# Tuning a minibinder against an EthD family reductase

The target is a bacterial EthD family reductase.

Target sequence: MIRVSVLYPASEGKKFDVDYYKNKHMKLATERLKPFGLIRTEVDKGVAGGTPGAAAPYVAACHFYFNAIADFQKGMGTHGKELIADIPNYTNIQPQIQISEIIG

Starting binder: SNNMTPEEEAAEAEYDRLFELYAKDGDKELKAALKKLQAQAEKYKDESPAVAQLLEQVNEALEKGEYGYFIIFMMSNTPMVNAVLARLAKKNQ

All structures and binding outcomes here are computed predictions, and none has been checked by experiment.

## Step 1: S76W

The starting binder is our first template, the design to beat. Its S76, in helix 4, only grazes target I97.

Tryptophan here is predicted to impair binding severely. No reliable complex emerges, perhaps because the bulky ring cannot fit so close to the target's strand.

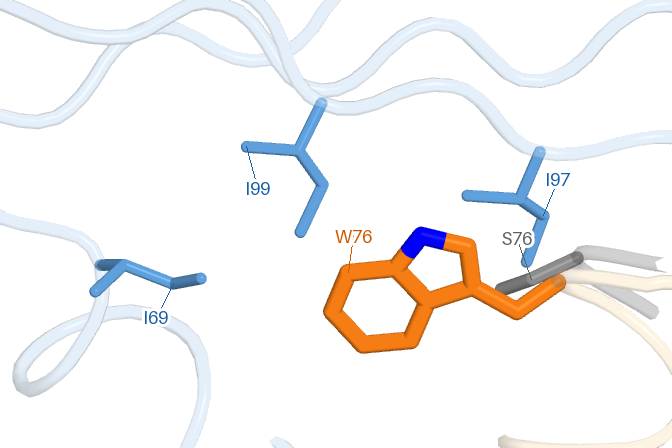
S76W near target I69, I97 and I99, with the old side chain gray, the new one orange and target residues blue. Each close-up shows one of several predicted models, with close polar atoms joined by dashes; the description keeps to bonds found in a majority of the models.

## Step 2: E12T, Y15S, A23L, I71L

In binder helix 1, E12 forms a salt bridge with target K14, Y15 rests on Q94, and A23 on A85. Binder I71, in helix 4, brushes target I84.

Predicted binding is essentially unchanged, so the template stays. The pose shifts: S15 hydrogen-bonds to target Q94, L23 meets P88 and N92, and binder D16 takes over the K14 salt bridge. Binder F19 trades target I84 and P88 for I93 and Q94, and Y22 leaves K81. Gains and losses apparently cancel.

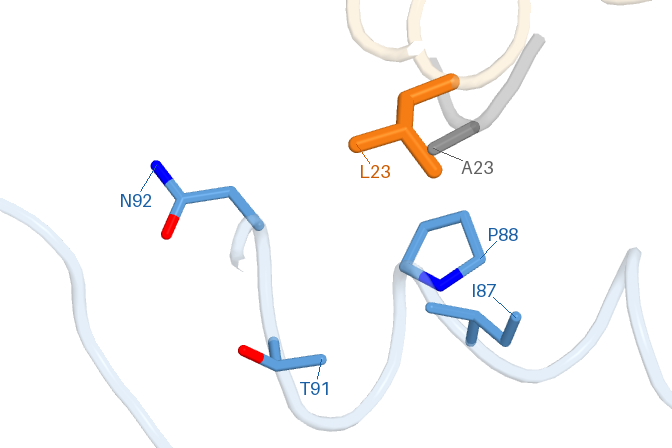
A23L near target I87, P88, T91 and N92, with the old binder overlaid on the new pose.

## Step 3: N2R, Y22W, M75I, S76P

Binder N2 and S76 skim target E12 and I97, respectively, while Y22 lies against K81 and I84. Binder M75 nestles among target I84, P95 and I97 and makes a backbone-to-backbone hydrogen bond with I97.

The set is predicted to impair binding greatly, leaving the docking uncertain. Proline could distort helix 4 right beside that backbone bond, though any of the substitutions may contribute.

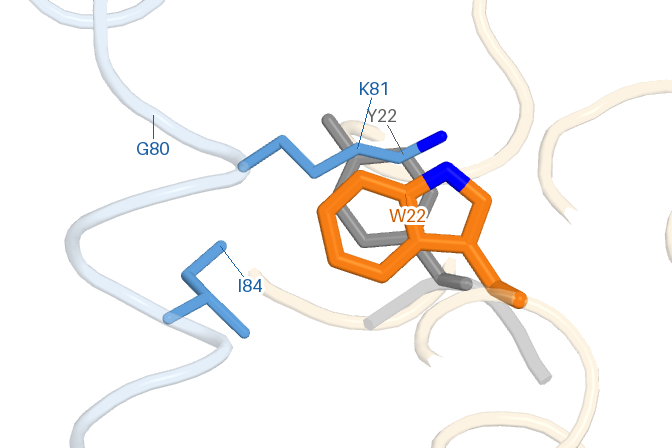
Y22W near target G80, K81 and I84, overlaid on the template's pose.

## Step 4: S1D, F19Y, Y22F, T78I

Binder S1 is just within reach of target E12, F19 covers I84, I87 and P88, and Y22 contacts K81 and I84. Binder T78 leans on target Q94 and hydrogen-bonds to the P95 backbone.

Together, these are predicted to impair binding sharply. The model finds no convincing arrangement. Isoleucine cannot supply threonine's hydrogen bond, and Y19 may put a hydroxyl into a greasy patch.

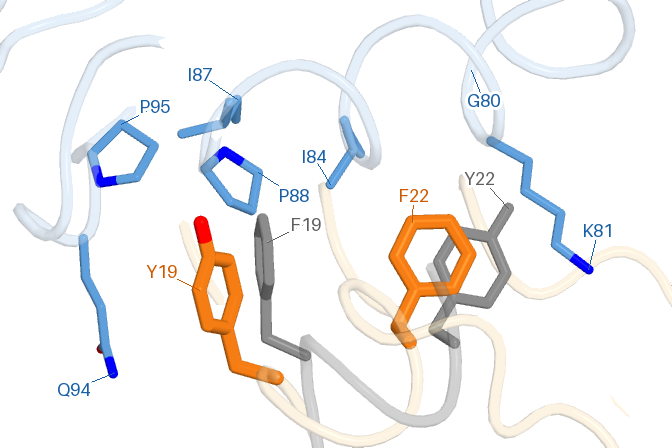
F19Y and Y22F near target K81, I84, I87 and P88.

## Step 5: E12A, Y15R, I71V, M75I

These replace the binder's salt bridge partner for target K14, its ring on Q94, a light touch on I84, and the methionine among I84, P95 and I97.

Again the substitutions are predicted to impair binding heavily, with no dependable pose. A short, branched isoleucine may not reach where methionine does, but the other changes cloud that reading.

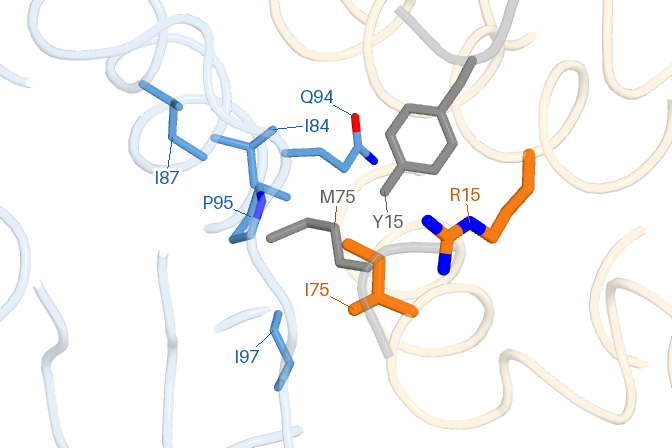
M75I and Y15R near target I84, Q94, P95 and I97.

## Step 6: S1N, D16N, D27S

Binder S1 has marginal contact with target E12, D16 hydrogen-bonds to Q94, and D27, in helix 2, pairs with K81.

This trio is predicted to impair binding badly, and the binder's placement becomes unclear. Serine cannot preserve the salt bridge to target K81, a plausible but untested cause.

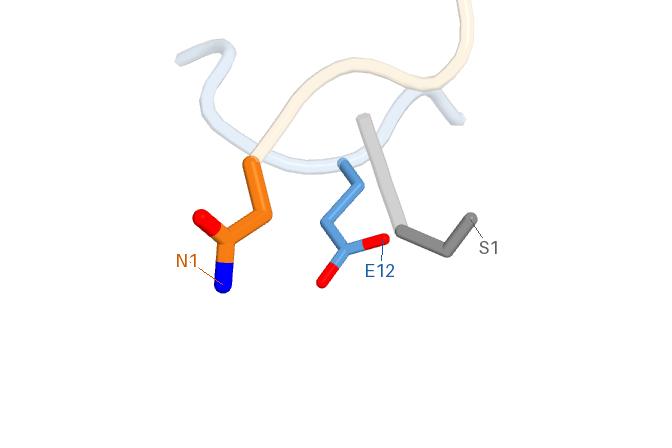
S1N beside target E12, overlaid on the template's pose.

## Step 7: F19M, I72P, S76R

Binder F19 sits on target I84, I87 and P88. In helix 4, I72 lightly touches target M76 and I84, and S76 does the same to I97.

The combination is predicted to impair binding drastically. With no trustworthy complex to inspect, I suspect the helix-breaking proline or the large arginine, since methionine is a milder, still hydrophobic replacement.

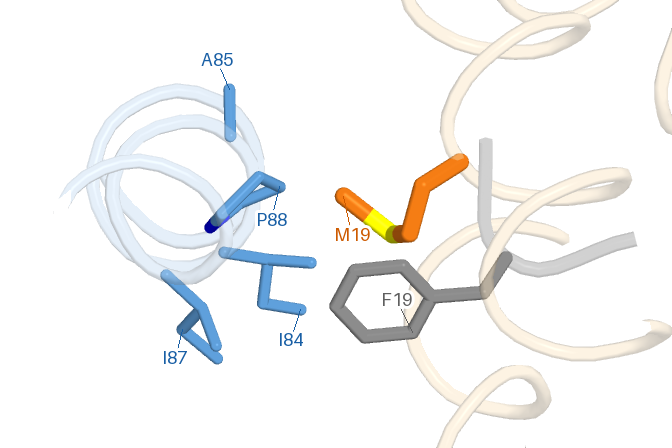
F19M near target I84, A85, I87 and P88, overlaid on the template's pose.

## Step 8: E12Y, F19Y, Y22I, I72E

Binder E12 pairs with target K14, F19 and Y22 share target I84, and I72 lies at the edge of M76 and I84.

These too are predicted to impair binding severely, and no clear docking survives. Glutamate brings charge to a hydrophobic surface, while isoleucine removes the ring at 22. Either could be costly.

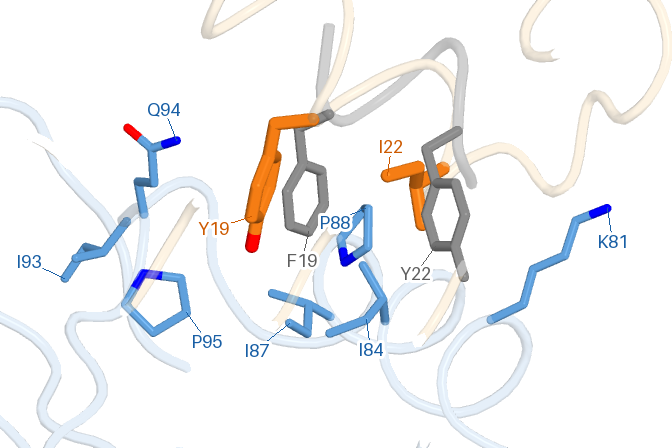
F19Y and Y22I near target K81, I84, I87 and P88.

## Step 9: Y15W

Binder Y15 presses against Q94 in a target loop.

This single substitution is predicted to improve binding and becomes the template. W15 contacts both target Q94 and P95, and binder E12 gains a backbone hydrogen bond with Q94. The broader ring probably covers the loop more fully.

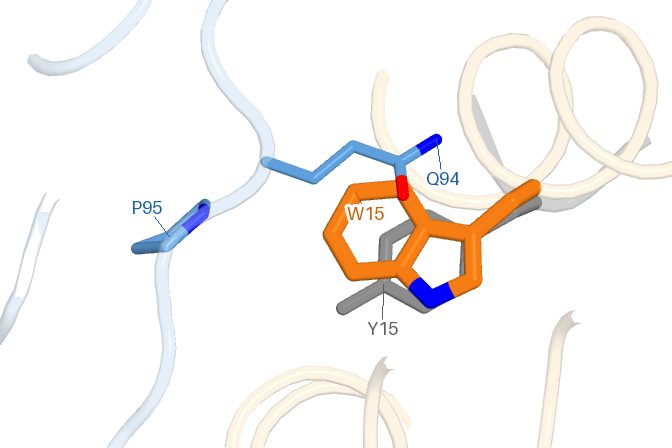
Y15W beside target Q94 and P95.

## Step 10: E12N, F19W, P79N, N82Q

Binder E12 and N82 both hydrogen-bond with target Q94. F19 rests on target I84, I87 and P88, and P79 grazes Q96.

Changing them all is predicted to impair binding greatly, and the pose cannot be trusted. Tryptophan may crowd its patch, or the altered polar side chains may miss target Q94.

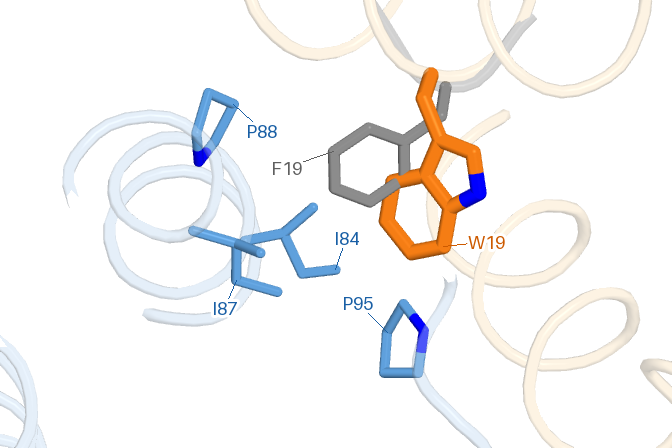
F19W near target I84, I87, P88 and P95, overlaid on the template's pose.

## Step 11: D16T, M75F, P79R

Binder D16 hydrogen-bonds to target Q94, M75 fits among I84, P95 and I97, and P79 skims Q96.

The group is predicted to impair binding steeply, with no credible complex. One possibility is that a rigid ring at 75 holds the binder's backbone away from target I97.

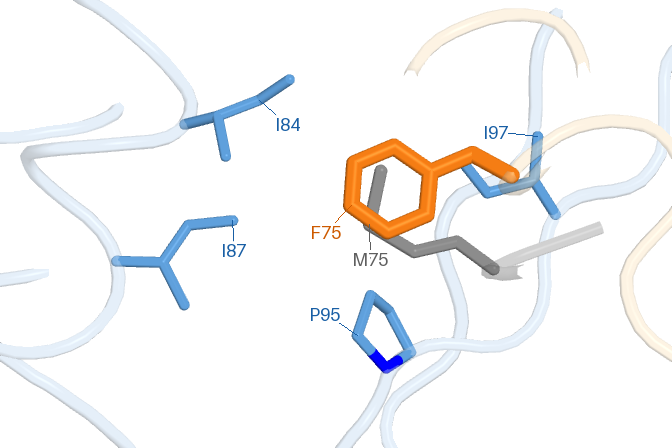
M75F among target I84, I87, P95 and I97.

## Step 12: D16Q, Y22W, A23P, M75L

In the template, D16 engages target Q94, Y22 meets K81 and I84, A23 meets A85, and M75 lies against I84, P95 and I97.

This variant is predicted to impair binding heavily and lacks a well-defined pose. Proline likely strains helix 1, so we cannot tell whether leucine alone would serve at 75.

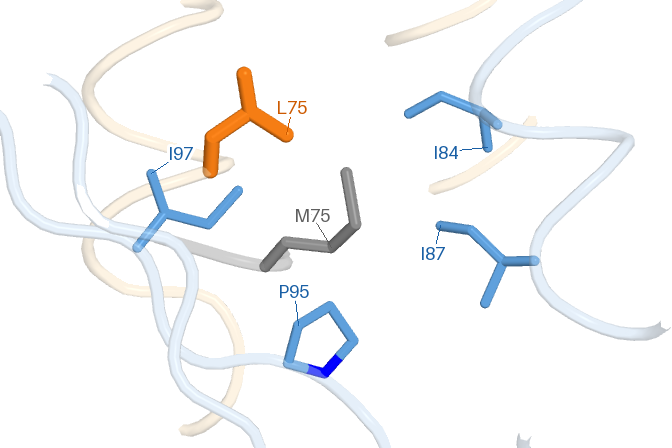
M75L among target I84, I87, P95 and I97.

## Step 13: D16Q

Here only the binder aspartate that hydrogen-bonds to target Q94 changes.

Glutamine is predicted to impair binding, though less than the previous set. Q16 makes no lasting target contact, and binder E12 loses its backbone bond with Q94. The longer side chain may fit this polar cluster poorly.

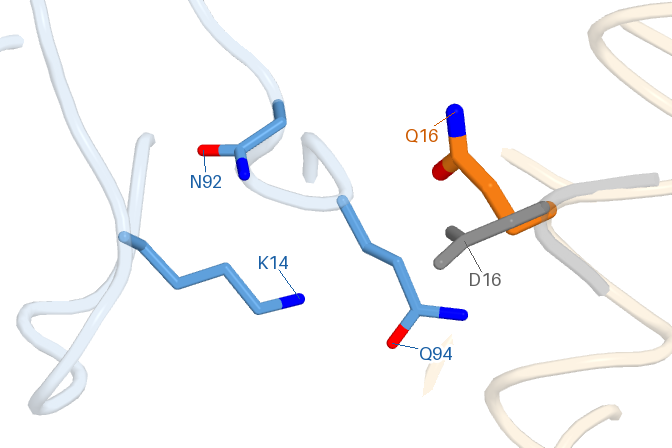
D16Q near target K14, N92 and Q94.

## Step 14: N2H, I72Y, M75V

Binder N2 now rests on target E12 and I72 on target M76, while M75 keeps its place at I84, P95 and I97.

These substitutions are predicted to impair binding sharply, leaving the complex unresolved. Valine may underfill methionine's site, and tyrosine may be too large at 72.

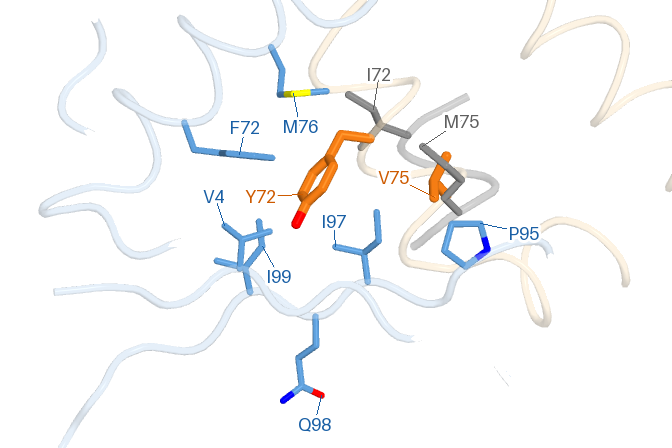
M75V and I72Y near target F72, M76, P95 and I97.

## Step 15: K24Q, Y69K, I72L, V81I

Binder K24, Y69 and V81 have no consistent target contact. I72 lies against target M76.

The set is predicted to improve binding, and all of it enters the template. L72 stays on target M76, binder P79 settles onto Q96, and the other new residues remain out of contact. Leucine suits helices better than isoleucine and might help seat helix 4, but the contacts do not show which substitution matters.

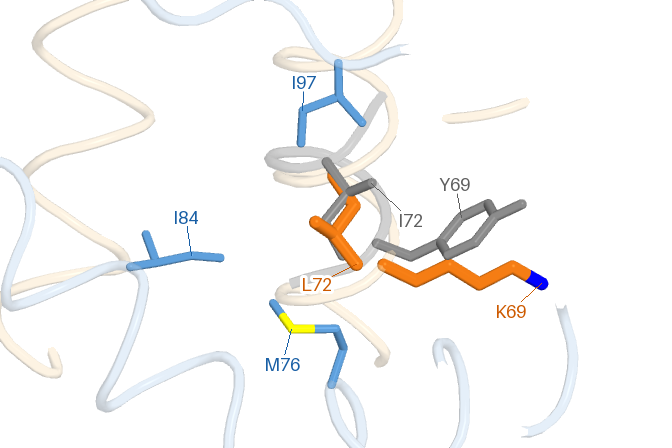
I72L and Y69K, shown with target M76, I84 and I97.

## Step 16: W15Y, Y22F, T78A

Binder W15 covers target Q94. Y22 contacts target K81 and I84, with a backbone hydrogen bond to K81, and T78 touches Q94 and bonds to the P95 backbone.

This combination is predicted to impair binding greatly. Y15 and F22 keep their packing, but the hydrogen bonds at 22 and 78 vanish, and A78 only brushes target P95 and Q96. Binder E12's bond to Q94 and P79's contact with Q96 also go. The missing hydroxyls probably compound the cost of undoing step 9.

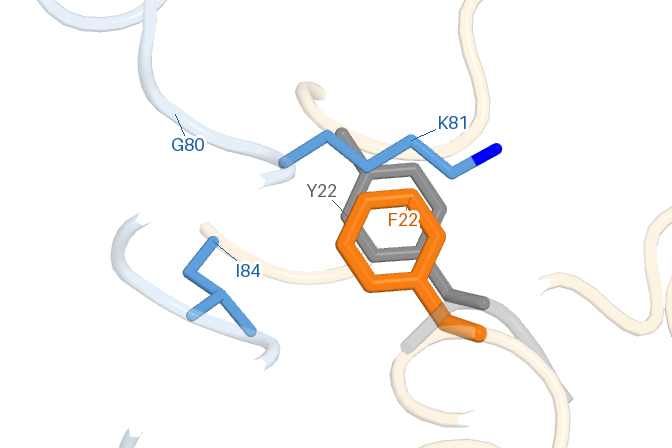
Y22F near target G80, K81 and I84.

## Step 17: D16N, F19M, E20A

Binder D16 hydrogen-bonds to target Q94, F19 spans I84, I87 and P88, and E20 just reaches P88.

Together they are predicted to improve binding, giving a new template. N16 only grazes target Q94, M19 keeps just I84, and A20 makes no regular contact. Binder A23 gains target I84, while I71 loses it and E12 loses its backbone bond with Q94.

These contacts do not explain the gain. D16N and F19M also appeared in steps 6 and 7, so those setbacks probably depended on the accompanying substitutions or the earlier template.

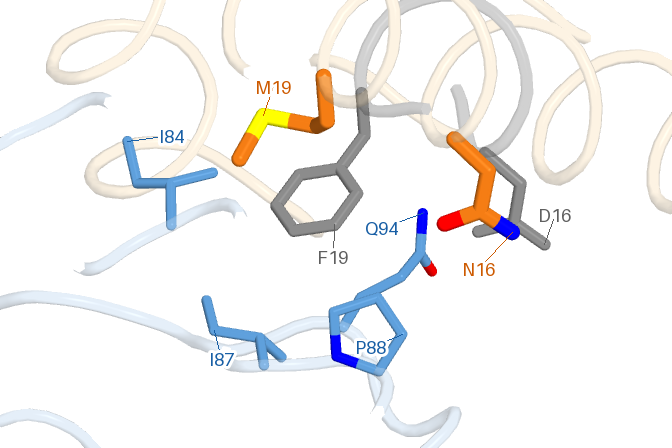
F19M and D16N near target I84, I87, P88 and Q94.

## Step 18: E12V, Y22F, L72I, N82K

Binder E12 pairs with target K14, Y22 lies on K81 and I84, L72 contacts target F72 and M76, and N82 hydrogen-bonds to Q94.

The substitutions are predicted to impair binding severely, with no reliable docking, so the template stays. Losing a salt bridge while changing a partner of target Q94 may be too much at once.

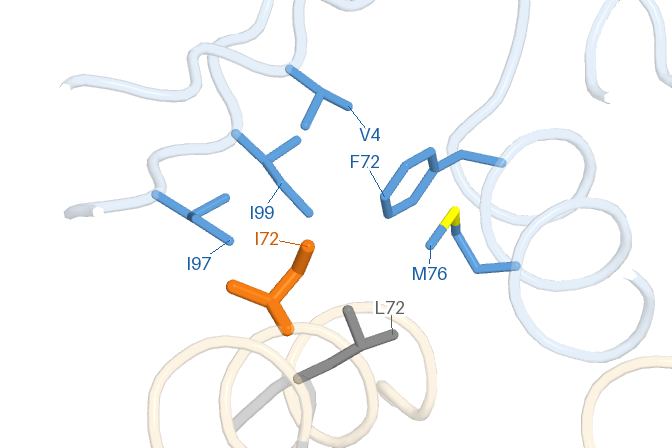
L72I near target F72, M76 and I97.

## What this target wants

The best design comes from step 17 and carries Y15W, D16N, F19M, E20A, K24Q, Y69K, I72L and V81I. It is predicted to bind far better than the starting binder, with a confidently modelled interface.

Final binder: SNNMTPEEEAAEAEWNRLMALYAQDGDKELKAALKKLQAQAEKYKDESPAVAQLLEQVNEALEKGEYGKFILFMMSNTPMINAVLARLAKKNQ

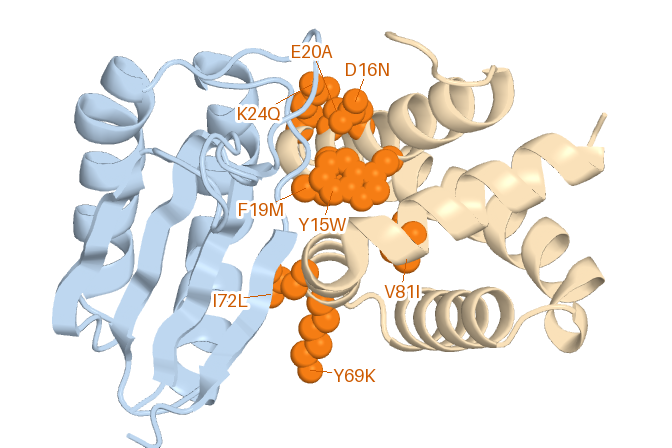
The final complex, with the target pale blue, the binder pale orange and side chains changed from the start as orange spheres.

The predictions favor hydrophobic cover for target I84, supplied by binder M19, Y22, A23 and M75, with L72 on target F72 and M76. Methionine looks worth keeping at 75, where the backbone also bonds to target I97, and so does tyrosine at 22. Every replacement at either position fared badly, though always alongside other substitutions.

Around target Q94, P95 and Q96, they favor a broad ring at 15, the hydrogen-bonding T78 and N82, and the compact P79. Tryptophan at 15 is the only gain traced to a single substitution. The best design also keeps acidic side chains facing the target's lysines: E12 for K14, and D25 and D27 for K81.

The models argue most directly against tryptophan at 76 and glutamine at 16. On weaker evidence from combined substitutions, they also disfavor new prolines in the contacting helices, larger rings at 19, a charged or aromatic residue at 72, and loss of the hydroxyl at 78.